Antibody substitutions against a phage tail assembly chaperone

The target is a phage tail assembly chaperone protein: MPIAYTWQFDSLDVFPTYQTVTDAVESMHWRLTADDGLGHQAQAYGEQKTGPIDVNDFIPYDDLTLADVQGWCETQMGPDLDAVKAVLVGQINEQISPTVVSLPPPW

The starting Fv, with heavy (HC) and light (LC) chains each numbered sequentially: VH: EVQLVESGGGVVQPGGSLRLSCAASGFTFSNNEMHWVRQAPGKGLEWVSVISPDGSSTYYADSVKGRFSISRDDSKNSLYLQMNSLRTEDTALYYCAKSFNFRFKVDFPGPIFMKVWGQGTTVTVSS VL: QSVLTQPPSASGTPGQRVTISCSGSSSNIGSNSVNWYQQLPGTAPKLLIYSNSNRPSGVPDRFSGSKSGTSASLAISGLQSEDEADYYCAAADSSNRWVFGGGTKLTVL

This is the structural model for those sequences.
């Protein structure tokens, strides 16, 4: 079963006023959950800045969707997204086949 | 294209000072931890210093602590290393490198690795 | 003086499997992930392995890494002449600082 990835954004930090626009997103507090569909999950989180804000190609805050913000975050991460996903897969694999386990005493 | 270019190396006498620069391009500089790593001629890699993305946290190798100061200027996409009280053992090729930082599990930082490196700038400390 | 100990050299012939060890302590490898860097002559280091066993895009699958306790290992299967390089392990330590191994010069005979 392939790993499913789900994005969440805990909050968005905005400039209340930026040139001609309001509430322009400056940074995104992202969370990414990997789920194998077999009872194992792993989660990463961090912060990504949006980079330069183009006021002539602007989405008002109230019109933003998860897909919009996810797209920005993935663009800013670039190849680093693959590394985040690989670490999450490693965490799931450790749950499936732990390198060290704790057992109760046999008595 | 992600790129890091170091500059500011040169020849100085023991006790002297130098300031190294690292110009960054092709990425949002303020998203990354930045590192200095050095390599003495014919020797291995030695980590020197790191600065957090927001500049609030800095850490140094024991060999340079108190003499070197790392800083960043996000408006110029630039990383700096101020090197004071230089010694002959500071002679090396100095690299800057960027890493990506994230967290997993509530109480644990994620793995940190230096994915992109510059070409290095040479510092020679000799009489 | 390297906190992480690697053999200073290793060698093999094309097609062989070679391993490079990296020995540390509970405060570095024991508590933190291990990275490996390849340095070809006259070039900057290149990330080869991160988070103990992951390969960045563009690194052949004949390179593999592992970690057990306070030790790590880099394995190179199907050795090729272009693998002749210096190899460094690295890890953070418990004081949010970084250490590199002393490096291993790999010679392909």

All structures and outcomes here are model predictions rather than experimental measurements.

The first trial makes LC Asn54→Tyr in CDR-L2, where the asparagine only grazes target Ala86 and Val87. The variant ranks worse, so the starting design remains the template on which substitutions are made. The model cannot place this variant reliably; perhaps the ring is too bulky beside the target helix.

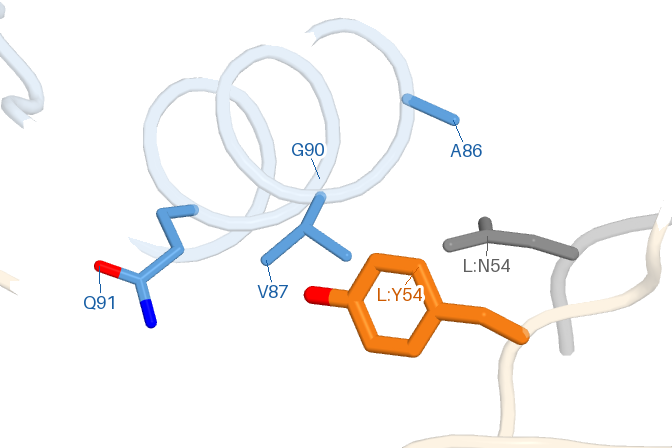
LC Asn54→Tyr near target Ala86 and Val87, with the old side chain gray, the new one orange and target residues blue. These views use one predicted model apiece and draw its polar contacts as dashes; the text counts only contacts that most of the models share.

Next comes HC Phe104→Leu in CDR-H3, replacing a ring that rests on target Gln91. Predicted binding is much stronger, and this becomes the template. Leucine keeps that contact and also reaches target Ala44 and Val87, while HC Lys105 now lies against target Gln43 and forms a backbone hydrogen bond with it. The smaller, branched side chain probably fits between strand and helix, letting the loop settle along the strand.

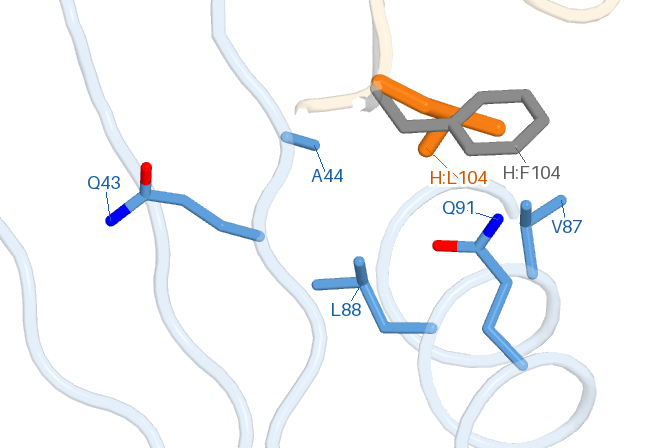
HC Phe104→Leu among target Gln43, Ala44, Val87 and Gln91.

In CDR-H1, HC Ser30→Lys changes a residue that touches target Lys49. This is expected to hurt, and serine stays. The contact survives, but it now brings two long, positive side chains together, and crowding or repulsion may account for the cost.

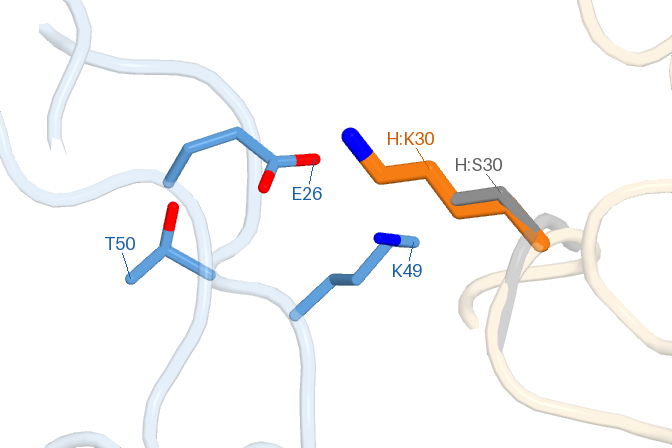
HC Ser30→Lys with target Glu26, Lys49 and Thr50.

HC Asn31→Pro alters the adjacent residue, which hydrogen-bonds to target Gln48, Gln76 and the Lys49 backbone and leans against Gln48 and Lys49. The design ranks far worse and has no dependable binding geometry. Proline removes the side-chain amide and restricts the backbone, and either change could unseat CDR-H1.

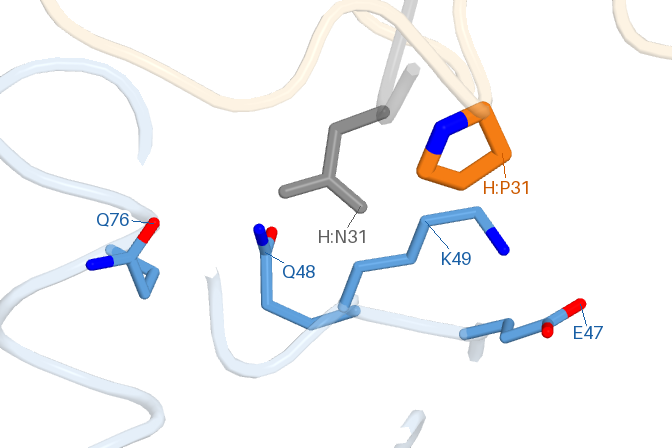
HC Asn31→Pro with target Gln48, Lys49 and Gln76.

HC Leu104→Gln puts an amide where leucine meets target Ala44, Val87 and Gln91. Predicted binding is weaker. Glutamine retains only Gln91, and HC Lys105 no longer rests on target Gln43. A polar group seems a poor match for the nonpolar alanine and valine surface.

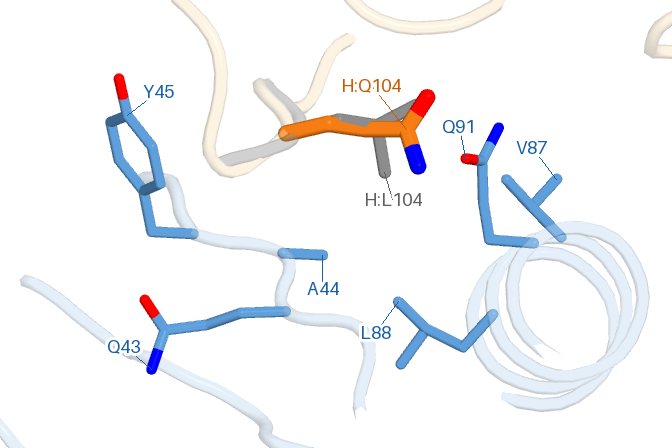
HC Leu104→Gln among target Gln43, Ala44, Val87 and Gln91.

The following trial is HC Arg103→Pro in CDR-H3. The arginine lies against target Tyr45, and their backbones share a hydrogen bond. The substitution is computed to be highly unfavorable, and the model finds no convincing complex. Proline has no backbone NH and limited flexibility, so it likely disrupts pairing with the target strand.

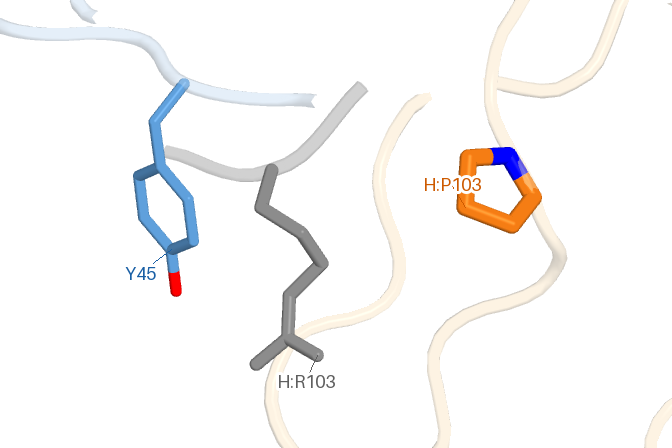
HC Arg103→Pro beside target Tyr45, with the variant laid onto the template's pose.

HC Asn31→Asp keeps the shape of the residue that bonds to target Gln48, Gln76 and the Lys49 backbone, while adding a negative charge. By the model, this variant is far less likely to bind. Its placement is too uncertain to read contacts from, but a carboxylate cannot donate hydrogen bonds as an amide does. Taken with the proline result, this suggests that the site prefers a neutral amide.

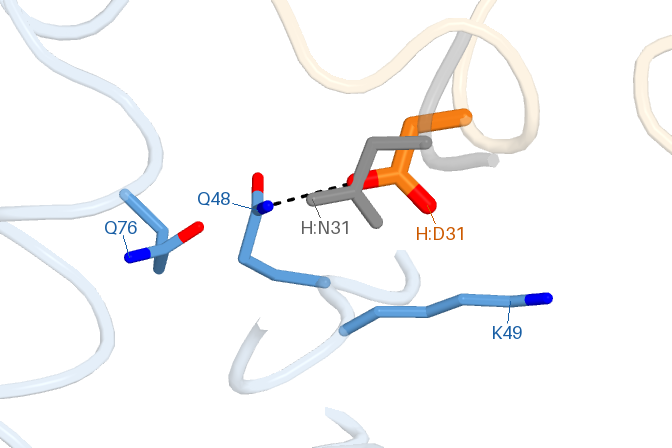
HC Asn31→Asp with target Gln48, Lys49 and Gln76.

HC Ser30→His places a ring where serine meets target Lys49. It ranks worse than the template. Histidine still touches Lys49, but HC Asn31 loses its hydrogen bond to target Gln48. Since lysine and the mostly neutral histidine both fall short, size may matter more here than charge.

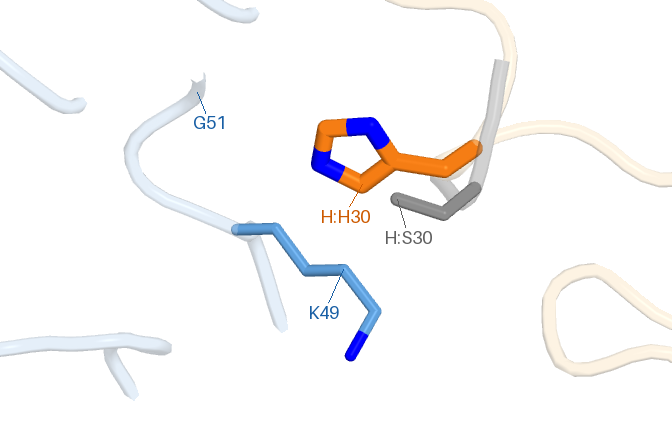
HC Ser30→His near target Lys49 and Gly51.

With HC Leu104→His, a polar ring replaces the side chain nestled against target Ala44, Val87 and Gln91. The change is computed to be unfavorable. Histidine touches and hydrogen-bonds to Gln91, and HC Asp107 gains hydrogen bonds to target Tyr45. However, the Ala44 and Val87 contacts disappear, as does the packing of HC Lys105 against target Gln43. The new polar bonds apparently do not repay the loss of leucine's nonpolar fit.

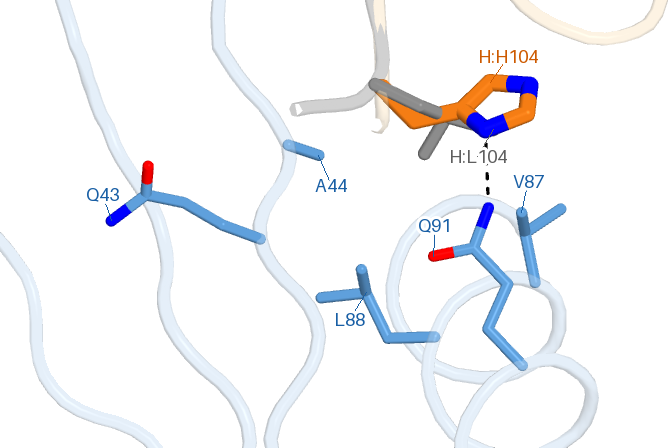
HC Leu104→His among target Gln43, Ala44, Val87 and Gln91.

HC Phe102→Gly removes the CDR-H3 ring that sits among target Trp30, Ala44, Val84 and Val87. Predicted binding is far weaker, with no reliable placement of the antibody. Glycine presumably leaves this hydrophobic pocket empty and loosens the loop.

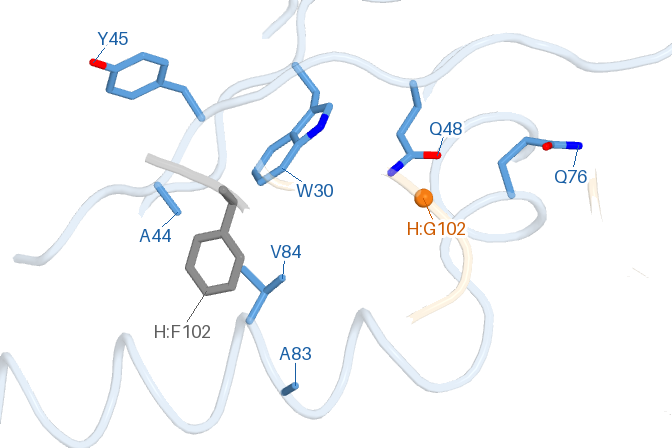
HC Phe102→Gly laid onto the template's pose, with target Trp30, Ala44 and Val84.

HC Arg103→Lys preserves the charge of the residue that lies along target Tyr45 and pairs with its backbone. This is expected to help, and the lysine joins the template. It makes the same interactions as arginine, so the contacts do not explain the gain.

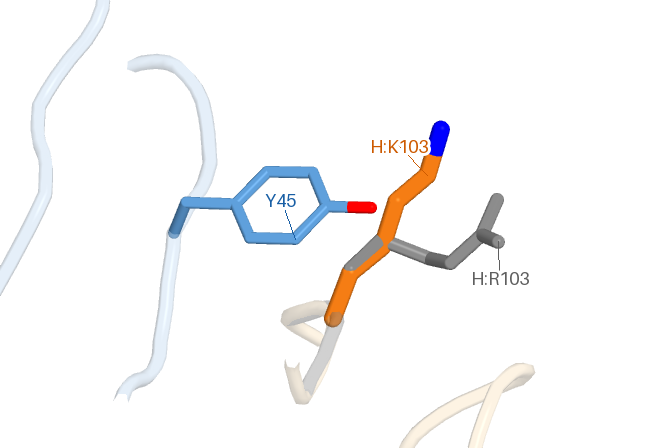
HC Arg103→Lys beside target Tyr45.

HC Asn101→Arg changes a CDR-H3 residue with no lasting hold on the target. Predicted binding is stronger, making this the template. Arginine finds no consistent partner either, but LC Tyr50 and LC Asn54 now meet target Val87, and LC Asn54 bonds to the backbone of target Ala86. Meanwhile, HC Asn31 loses its bonds to target Gln48 and Gln76, and HC Pro111 eases off Val87. The benefit may be indirect, through a shift toward the light chain.

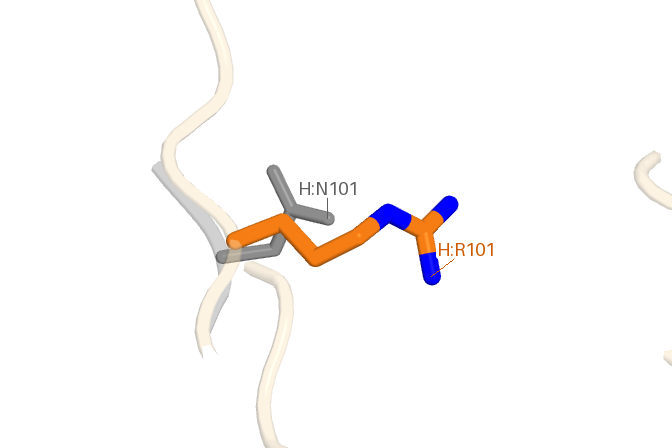
HC Asn101→Arg, with no target residue near enough to draw.

Further along CDR-H3, HC Val106→Tyr enlarges a residue that just brushes target Gln91. The ranking is essentially unchanged, and valine stays. Tyrosine makes no persistent contact, so its extra surface probably goes unused.

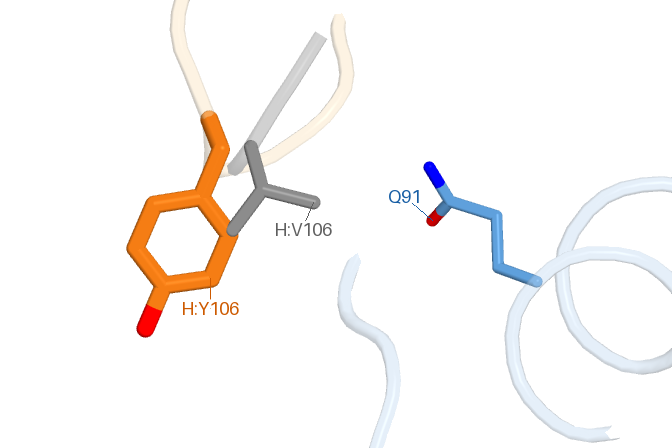
HC Val106→Tyr near target Gln91.

HC Pro111→Lys replaces a CDR-H3 proline that skims target Val87. It ranks far worse. Lysine does contact Val87, and HC Asn31 regains its bond to target Gln76, but LC Asn54 leaves Val87 and HC Thr28 leaves target Gly51. Proline's main job may be to shape the loop.

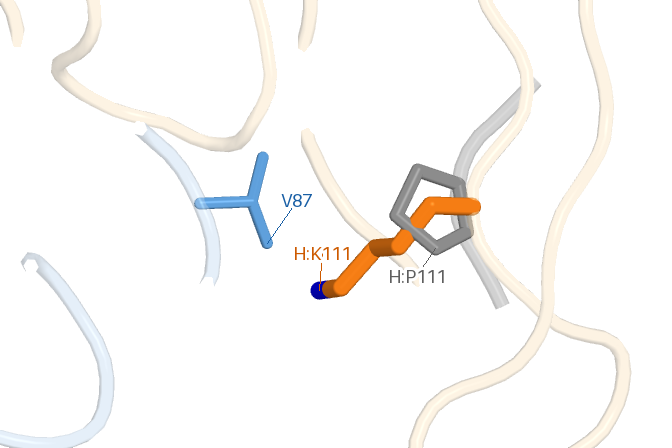
HC Pro111→Lys beside target Val87.

In the same loop, HC Asp107→Pro changes a residue at the fringe of target Gln91. The substitution is expected to hurt. Proline has no stable target contact, although HC Pro111 settles back onto target Val87. The contacts offer little explanation; backbone strain is one possibility.

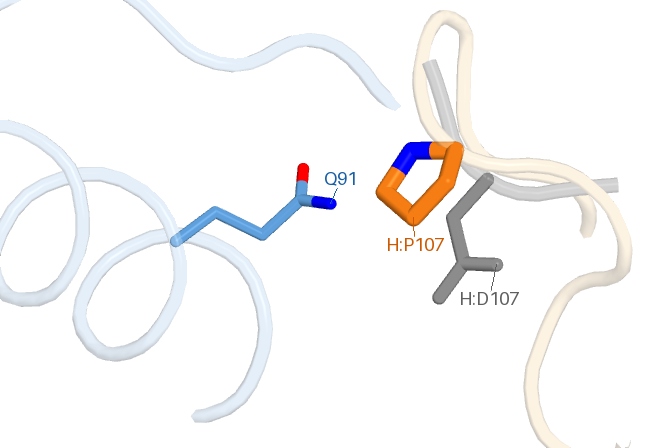
HC Asp107→Pro near target Gln91.

HC Phe102→Leu puts a smaller hydrophobe where the ring meets target Trp30, Ala44, Val84 and Val87. By the model, binding is much less likely. Leucine misses Trp30 while keeping the others. HC Asn31 gains a bond to the target Glu47 backbone but stops packing against target Lys49, HC Thr28 loses target Gly51, and LC Asn54 loses its bond to target Ala86. As with glycine, the pocket seems to need the ring's full reach.

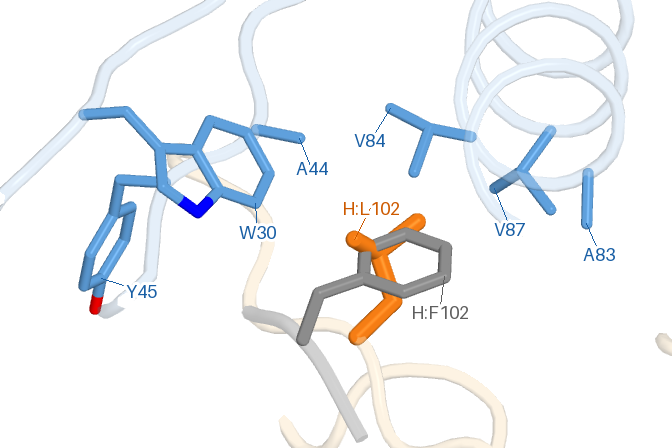
HC Phe102→Leu among target Trp30, Ala44, Val84 and Val87.

HC Lys103→Asp reverses the charge of the residue lying along target Tyr45. Predicted binding is about the same, so lysine remains. Aspartate keeps both the packing and the backbone bond. HC Asn31 recovers its bonds to target Gln48 and Gln76, and target Val87 trades LC Asn54 for HC Pro111. Backbone pairing appears to matter more here than charge.

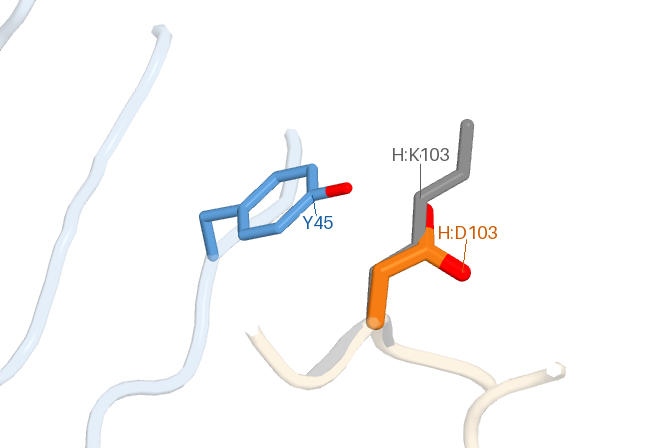
HC Lys103→Asp beside target Tyr45.

The best design carries HC Phe104→Leu, HC Arg103→Lys and HC Asn101→Arg, has a confidently predicted interface and ranks far better than the start: VH: EVQLVESGGGVVQPGGSLRLSCAASGFTFSNNEMHWVRQAPGKGLEWVSVISPDGSSTYYADSVKGRFSISRDDSKNSLYLQMNSLRTEDTALYYCAKSFRFKLKVDFPGPIFMKVWGQGTTVTVSS VL: QSVLTQPPSASGTPGQRVTISCSGSSSNIGSNSVNWYQQLPGTAPKLLIYSNSNRPSGVPDRFSGSKSGTSASLAISGLQSEDEADYYCAAADSSNRWVFGGGTKLTVL

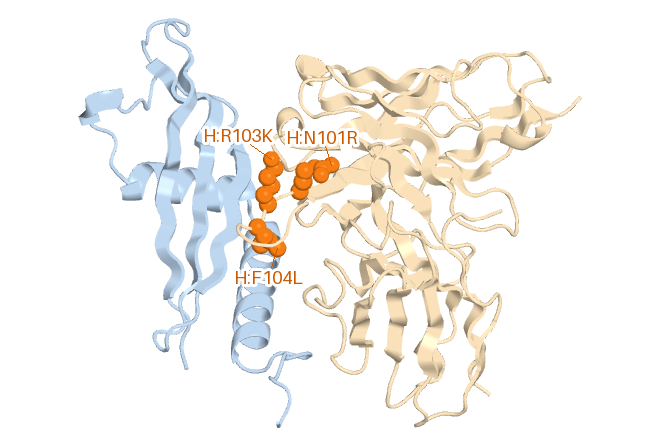
The final complex, with the target pale blue, the binder pale orange and the substituted side chains as orange spheres.

The predictions favor a CDR-H3 that fills the hydrophobic surface between the target's strand and helix, with phenylalanine at HC 102 reaching target Trp30 and leucine at HC 104 covering target Ala44 and Val87. The backbones of HC 103 and HC 105 should stay free to pair with target Tyr45 and Gln43. Around this core, the model prefers a small serine at HC 30, asparagine at HC 31, arginine at HC 101, proline at HC 111 and asparagine at LC 54. The salt bridge from HC Lys98 to target Asp80 and the helix contacts of HC Phe100 and LC Tyr50 are also present, though untested by substitution. The predictions argue against shrinking HC 102, making HC 104 polar, enlarging HC 30 or LC 54, placing an acid at HC 31, and introducing proline at HC 31, 103 or 107.